The target is a bacterial acyltransferase, or possibly one domain of it.

Target sequence: MTRDMFGSEPWLVTFGDNVYVAAGVQFITHDGATIVLRKRVPDLEWTAPITIGNDVFLGLRALILPGVRIGDGSIVGAGAVVTRDVPDNSVVGGSPARRISSTDEYLEKMKAKSLGLGHLSGAEKDARLRELFDDNRSDDGRQEG

The binder is a 64-residue miniprotein.

Starting sequence: MKIYTLKEFKEILKEIKKKFAEEPGDIIGVTRYYILDENGKKVEALVFFDIKTKEIEVDLRPLN

Predicted starting complex, target first:
Amino acid sequence: MTRDMFGSEPWLVTFGDNVYVAAGVQFITHDGATIVLRKRVPDLEWTAPITIGNDVFLGLRALILPGVRIGDGSIVGAGAVVTRDVPDNSVVGGSPARRISSTDEYLEKMKAKSLGLGHLSGAEKDARLRELFDDNRSDDGRQEG
Amino acid sequence: MKIYTLKEFKEILKEIKKKFAEEPGDIIGVTRYYILDENGKKVEALVFFDIKTKEIEVDLRPLN
């Protein structure tokens, strides 16, 4: 599980506290493309550490490239290819990743959209989600308020 | 910097499992601790908690 997220040098990836890494994220500390140029420059090598700060979320299948520092409180969107440092309090996405907003701005947008279910889990949360979105329950005599 | 004994660290791991026992998601939580190993040497412990499977992996790294 954790071995799938690291490349050749897992010890070059450092983490702060409260970091969440979604499925399929890859930390790439070694630029493997250098091997095809070693006929021209026999000792060509680029390997560099990746530093993840505190309170960071890395979205599904994001790629973090060698030498990148991701600042505190930042969110990396799903599928992002992060080629440059991400400042603190930043939401980034895309390939190559670009800043979308601050994390504070993201929080305000999400507060307006929140279902208020983040404190629930398991069967209770699933039941609440079914009340909101289950087409079969809606068709089976659900009363409109 | 708080440095934990191995006994204290084992209790921390139990508390992590309790905290996320019912949390959903295909996500890995990562937290860093500093602990004393069985020889009394300070090491960094990276704790990877798989929120989906509820399994913990610990990566011990030298401090220098």

The site centres on a target strand bearing Val19, Tyr20 and Val21, with which the binder's first strand pairs. Nearby on the target lie Met5, Phe6 and Phe15, a loop running from Gly16 to Asn18, and another holding Ser121 and Gly122. All structures and outcomes here are computed predictions, untested by experiment. Each round mutates the working design, the best binder so far, and is judged against it.

## Round 1: V30L

Binder Val30 rests on target Phe15 and shares backbone hydrogen bonding with target Val19. Against the working design, V30L is predicted to lose heavily on binding. The variant has no reliable placement on the target. Leucine branches farther from the backbone than valine, which may suit this paired strand poorly. Valine stays.

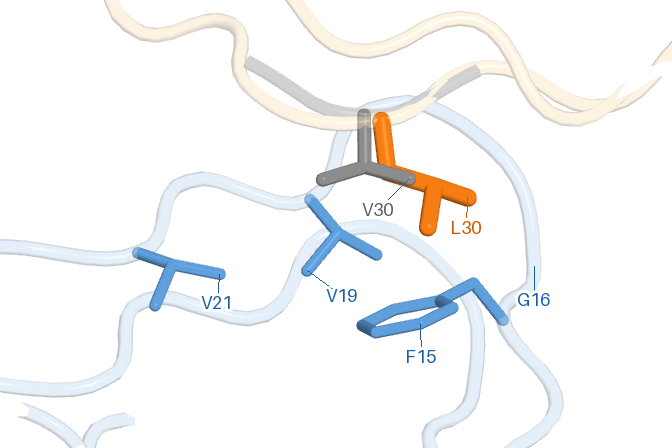
V30L overlaid on the earlier design's pose near target Phe15 and Val19, with the old side chain gray, the new one orange and target residues blue. In every panel, a dashed line is a polar contact in that particular model; a bond that most other predictions lack is treated as absent in the text.

## Round 2: V30M

V30M replaces the same valine, beside target Phe15 and Val19, with a flexible, unbranched side chain. Modelled with the target, the variant seems a weaker binder and is dropped. Its position is uncertain, but the result suggests that hydrophobicity alone is not enough here.

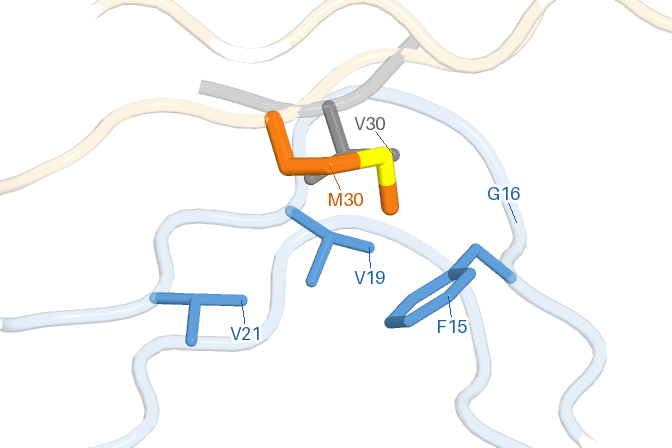
V30M beside target Phe15, Val19 and Val21.

## Round 3: R32V and R61M

Binder Arg32 grazes target Phe15, Gly16 and Asp17, while binder Arg61 lies against Trp11 and hydrogen-bonds to the backbone of Pro10, Trp11 and Val13. With R32V and R61M, predicted engagement falls sharply, and neither is kept. No dependable pose emerges. Methionine cannot replace arginine's hydrogen-bond donors, although either mutation could be responsible.

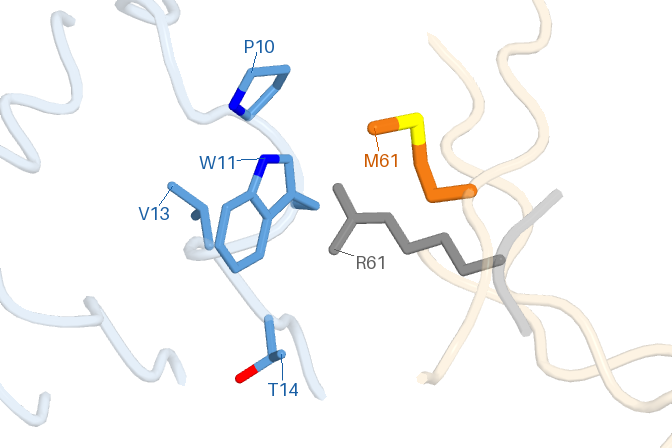
R61M with target Pro10, Trp11, Val13 and Thr14.

## Round 4: F20Y and V30I

F20Y adds a hydroxyl to the binder's helical Phe20, which leans on the target's Tyr20. V30I enlarges the valine over target Phe15. Carrying both, the modelled complex appears more stable, and this becomes the working design.

The new tyrosine keeps the packing and adds a hydrogen bond to target Tyr20. Binder Ile30 touches both Phe15 and Val19 and extends the backbone pairing to Asn18. Elsewhere, binder Glu22 trades its hydrogen bond to target Ser121 for packing, and binder Arg61 stops packing on Trp11. Isoleucine plausibly fills more space while retaining valine's strand-favoring β-branch, but the credit cannot be divided between the mutations.

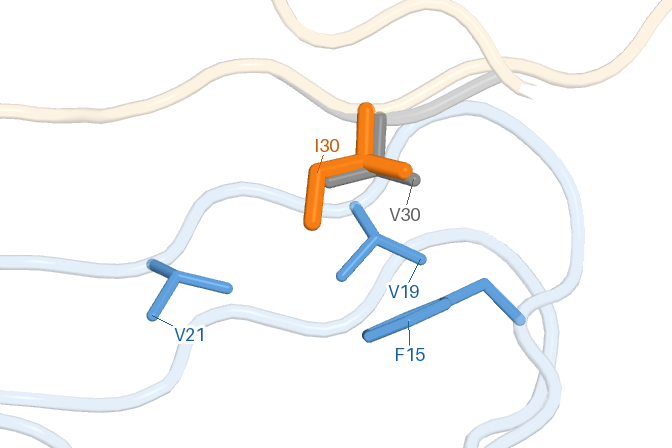
V30I among target Phe15, Val19 and Val21.

## Round 5: E22D

E22D shortens binder Glu22, a loop residue lying against target Ser121 and Gly122. Predicted binding moves neither up nor down, so glutamate remains. The aspartate gives up that packing, but its backbone hydrogen-bonds to Ser121, perhaps an even exchange.

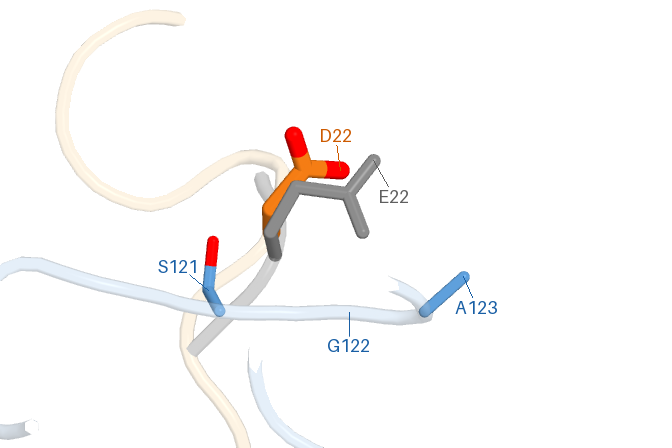
E22D next to target Ser121, Gly122 and Ala123.

## Round 6: F48I

Binder Phe48, on the second strand, nestles against target Phe6 and Phe15. F48I is predicted to reduce affinity and is set aside. The model cannot place the variant with confidence. Isoleucine probably lacks the reach and flat face needed to meet these aromatic rings.

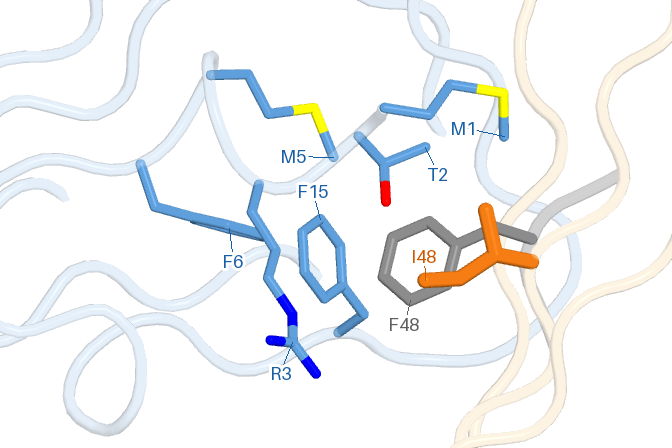
F48I near target Met5, Phe6 and Phe15.

## Round 7: T31N

Binder Thr31 only brushes target Asp17 and Asn18. Against the working design, T31N is expected to win on binding, and it is carried forward. The asparagine makes similarly faint contact, while neighboring binder Arg32 now settles on target Gly16. An amide is a reasonable partner for this polar loop, but the contacts do not clearly explain the gain.

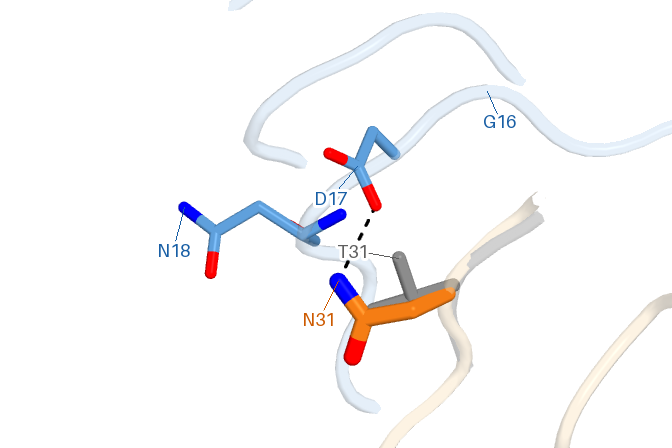
T31N facing target Gly16, Asp17 and Asn18.

## Round 8: I27T and G29D

Binder Ile27 packs against target Tyr20, and binder Gly29 skims Val19 and Tyr20. The variant with I27T and G29D is modelled as a much weaker binder and is discarded.

Thr27 contacts target Val21, Ala22 and Phe57, Asp29 meets target Tyr20, and Ile30 gains Val21. Binder Asp26, however, loses both its packing and its backbone bond with target Ala23. The new contacts may not repay this frayed pairing or the cost of shielding polar groups from water. Neither mutation is tested alone.

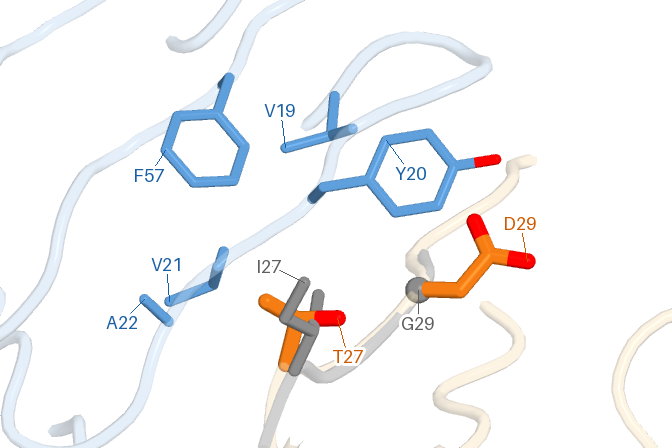
I27T and G29D with target Tyr20, Val21, Ala22 and Phe57.

## Round 9: E23T and I28V

Binder Glu23 hardly reaches target Ser121, whereas binder Ile28 sits on Met5 and pairs with the backbone of Val21. E23T with I28V leaves predicted engagement about level, and neither is adopted. Thr23 has no lasting target contact, Val28 preserves both of isoleucine's interactions, and binder Ile27 picks up Ala22 and Phe57. Either β-branched residue seems adequate at position 28.

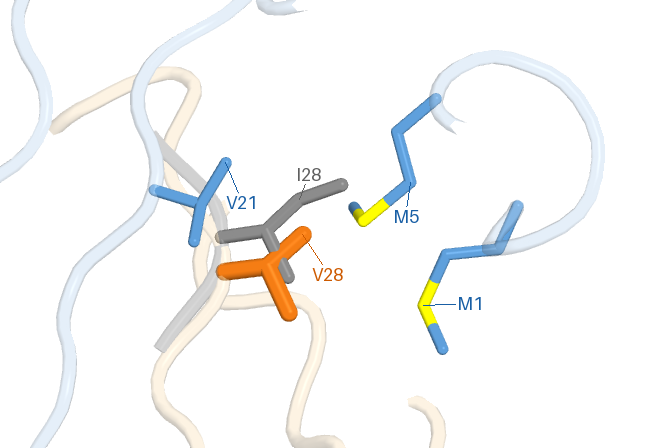
I28V beside target Met1, Met5 and Val21.

## Round 10: Y20G

Y20G removes the binder side chain that packs against and hydrogen-bonds to target Tyr20. The modelled complex appears about as stable as before, and tyrosine is retained. Glycine makes no persistent contact, and binder Asp26 also loses its packing on target Ala23. The tyrosine's interactions therefore seem dispensable, which hints that V30I mattered more in round 4.

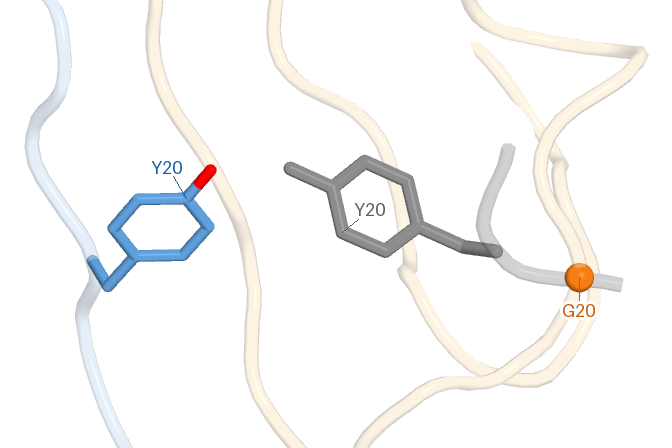
Y20G opposite the target's Tyr20.

## Round 11: Y20K and I30L

Y20K replaces the binder's partner for target Tyr20, while I30L alters the residue that covers Phe15 and Val19 and pairs with Asn18 and Val19. Predicted binding turns steeply downward, with no credible pose, and both are rejected. Leucine is the likelier cause, given round 1 and the tolerance of glycine at position 20, though lysine may contribute.

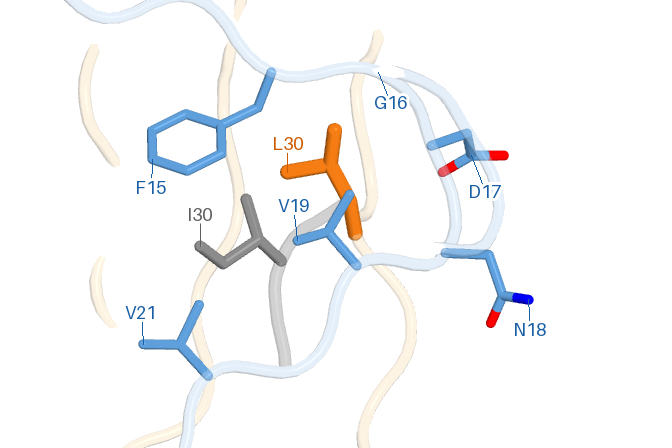
I30L overlaid on the earlier design's pose near target Phe15, Asn18 and Val19.

## Round 12: N31K and I56W

Binder Asn31 lightly touches target Asp17 and Asn18, and binder Ile56, on the third strand, has no consistent target contact. Together, N31K and I56W are predicted to cut affinity greatly and are not kept. The binding geometry is unresolved. Lysine might not fit the loop despite the nearby acid, or tryptophan might disturb the binder's own fold.

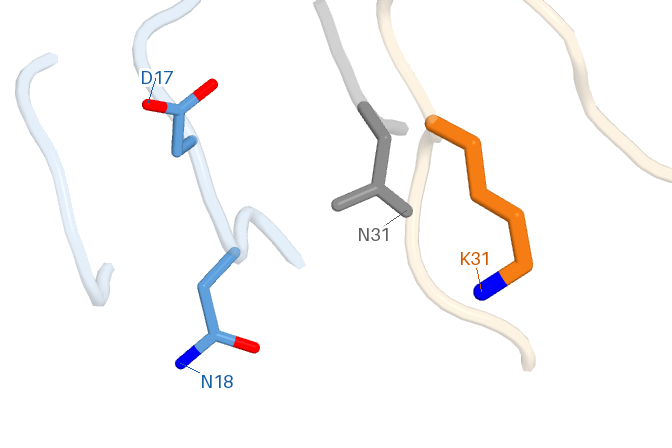
N31K near target Asp17 and Asn18.

## Round 13: Y20I and D50P

Binder Tyr20 engages the target's Tyr20, while binder Asp50, on the second strand, just reaches target Met1. Against the working design, Y20I with D50P is expected to lose by a wide margin, so both are dropped. No trustworthy arrangement is found. Proline removes a backbone hydrogen-bond donor and may distort the strand, but an effect of isoleucine cannot be excluded.

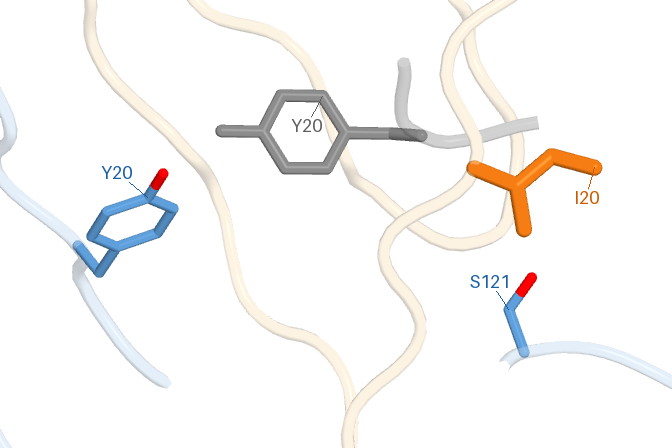
Y20I with target Tyr20 and Ser121.

## Round 14: I30W

I30W puts a large indole in place of the binder isoleucine that contacts target Phe15, Asn18 and Val19. In the model, this variant seems a far weaker binder, and isoleucine stays. It finds no well-defined pose. Tryptophan is probably too bulky and, like leucine and methionine, lacks the β-branch.

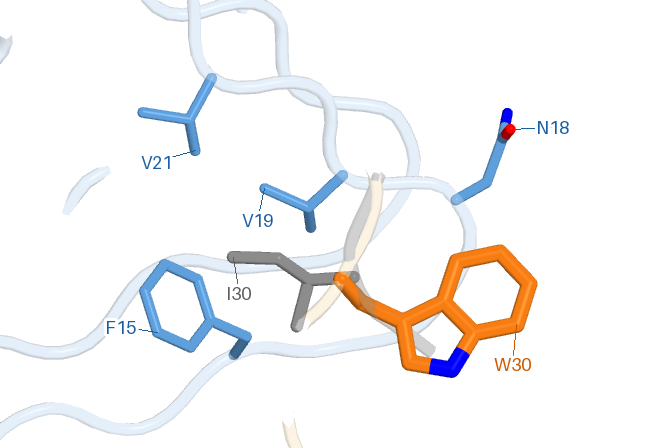
I30W among target Phe15, Asn18, Val19 and Val21.

## Round 15: D26L

Binder Asp26, in the loop before the first strand, rests on target Ala23 and bonds with it backbone to backbone. D26L strongly reduces predicted engagement and is abandoned. The variant cannot be positioned reliably. Leucine could in principle make the same backbone bond, so aspartate may instead be needed to shape the loop.

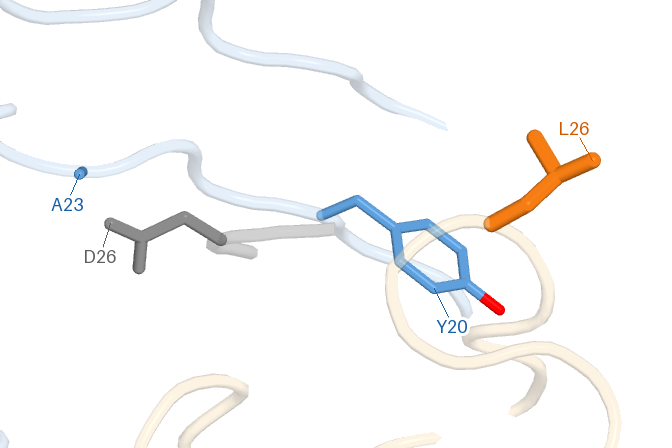
D26L overlaid on the earlier design's pose beside target Tyr20 and Ala23.

## Round 16: E22H

Binder Glu22 lies along target Ser121 and Gly122, now with a backbone bond to the latter. Carrying E22H, the computed complex looks about as stable, and glutamate again remains. Histidine only skims Ser121. Taken with E22D, this suggests that the contact contributes little.

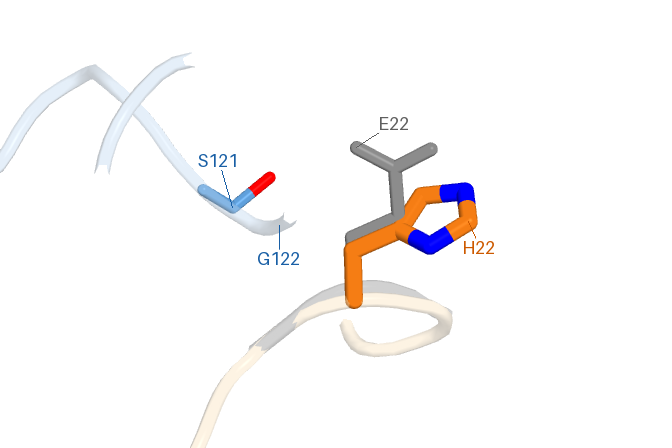
E22H next to target Ser121 and Gly122.

## Round 17: R32Y

Binder Arg32 lies on target Gly16, and its backbone hydrogen-bonds to Asp17. With R32Y, predicted binding goes down, so arginine is kept. Tyrosine packs against both residues, but the hydrogen bond disappears. A neutral ring is probably a poorer match for acidic Asp17 than a flexible, positively charged side chain.

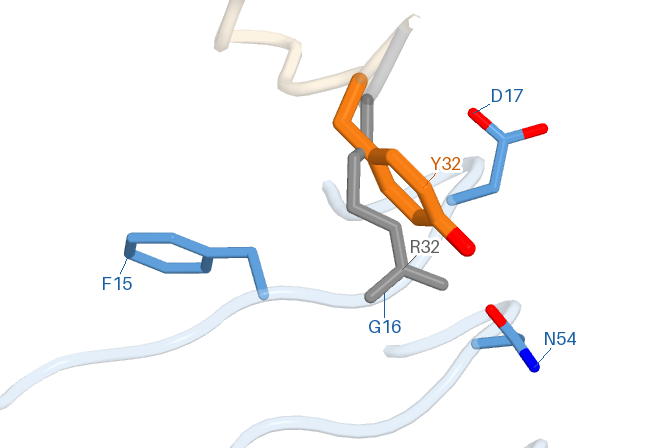
R32Y with target Phe15, Gly16, Asp17 and Asn54.

## Round 18: G29Y

Binder Gly29, in the middle of the paired strand, makes only glancing contact with target Val19 and Tyr20. G29Y is predicted to enhance affinity greatly and becomes the working design.

The new ring packs against target Tyr20. Binder Arg32 exchanges its backbone hydrogen bond to Asp17 for a salt bridge, while binder Glu57 loses a hydrogen bond to target Thr2. Tyrosine likely covers surface that glycine left bare and steadies the strand. Aspartate also reached target Tyr20 in round 8, so the kind of side chain may matter, although I27T clouds that comparison.

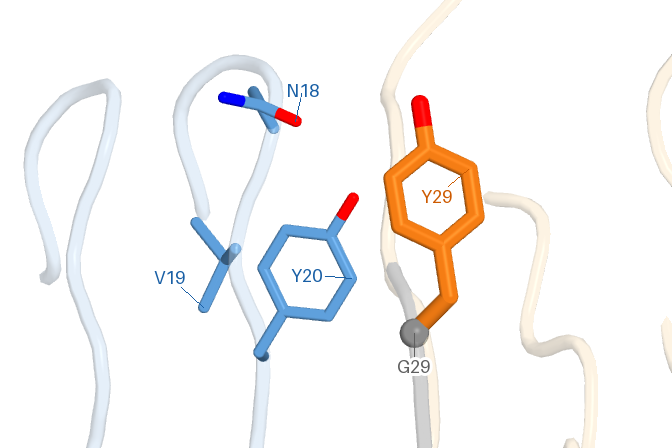
G29Y beside target Asn18, Val19 and Tyr20.

## The final design

The best design overall carries F20Y, G29Y, V30I and T31N. It is predicted to bind far better than the starting design, with a confidently modelled interface.

Final sequence: MKIYTLKEFKEILKEIKKKYAEEPGDIIYINRYYILDENGKKVEALVFFDIKTKEIEVDLRPLN

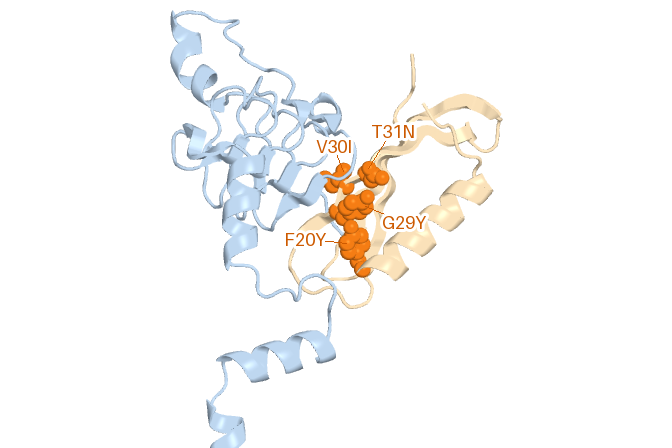
The final complex, with the target pale blue, the binder pale orange and the side chains that differ from the start as orange spheres.

## What this target wants

The predictions favor a binder strand whose backbone pairs with target Val19 and Val21 through binder positions 30 and 28. Position 30 wants a β-branched hydrophobic residue over target Phe15, with isoleucine apparently best. Position 28 accepts isoleucine or valine against Met5, and position 29 favors tyrosine against target Tyr20.

At the strand's ends, the models prefer binder Asp26 by target Ala23, and Asn31 and Arg32 at the polar loop, where the final design hydrogen-bonds to the backbone of Asn18 and forms a salt bridge with Asp17. Binder Phe48 supplies a favored aromatic face to target Phe6 and Phe15. Binder Ile27 and Arg61 are prudent to keep, although neither is tested alone. Positions 20 and 22 appear more forgiving.

The predictions argue against leucine, methionine or tryptophan at binder position 30, leucine at 26, tyrosine at 32 and isoleucine at 48. Polar replacements at 27 and 29, lysine at 31, proline at 50 and tryptophan at 56 also warrant caution, though they are seen only in paired mutations.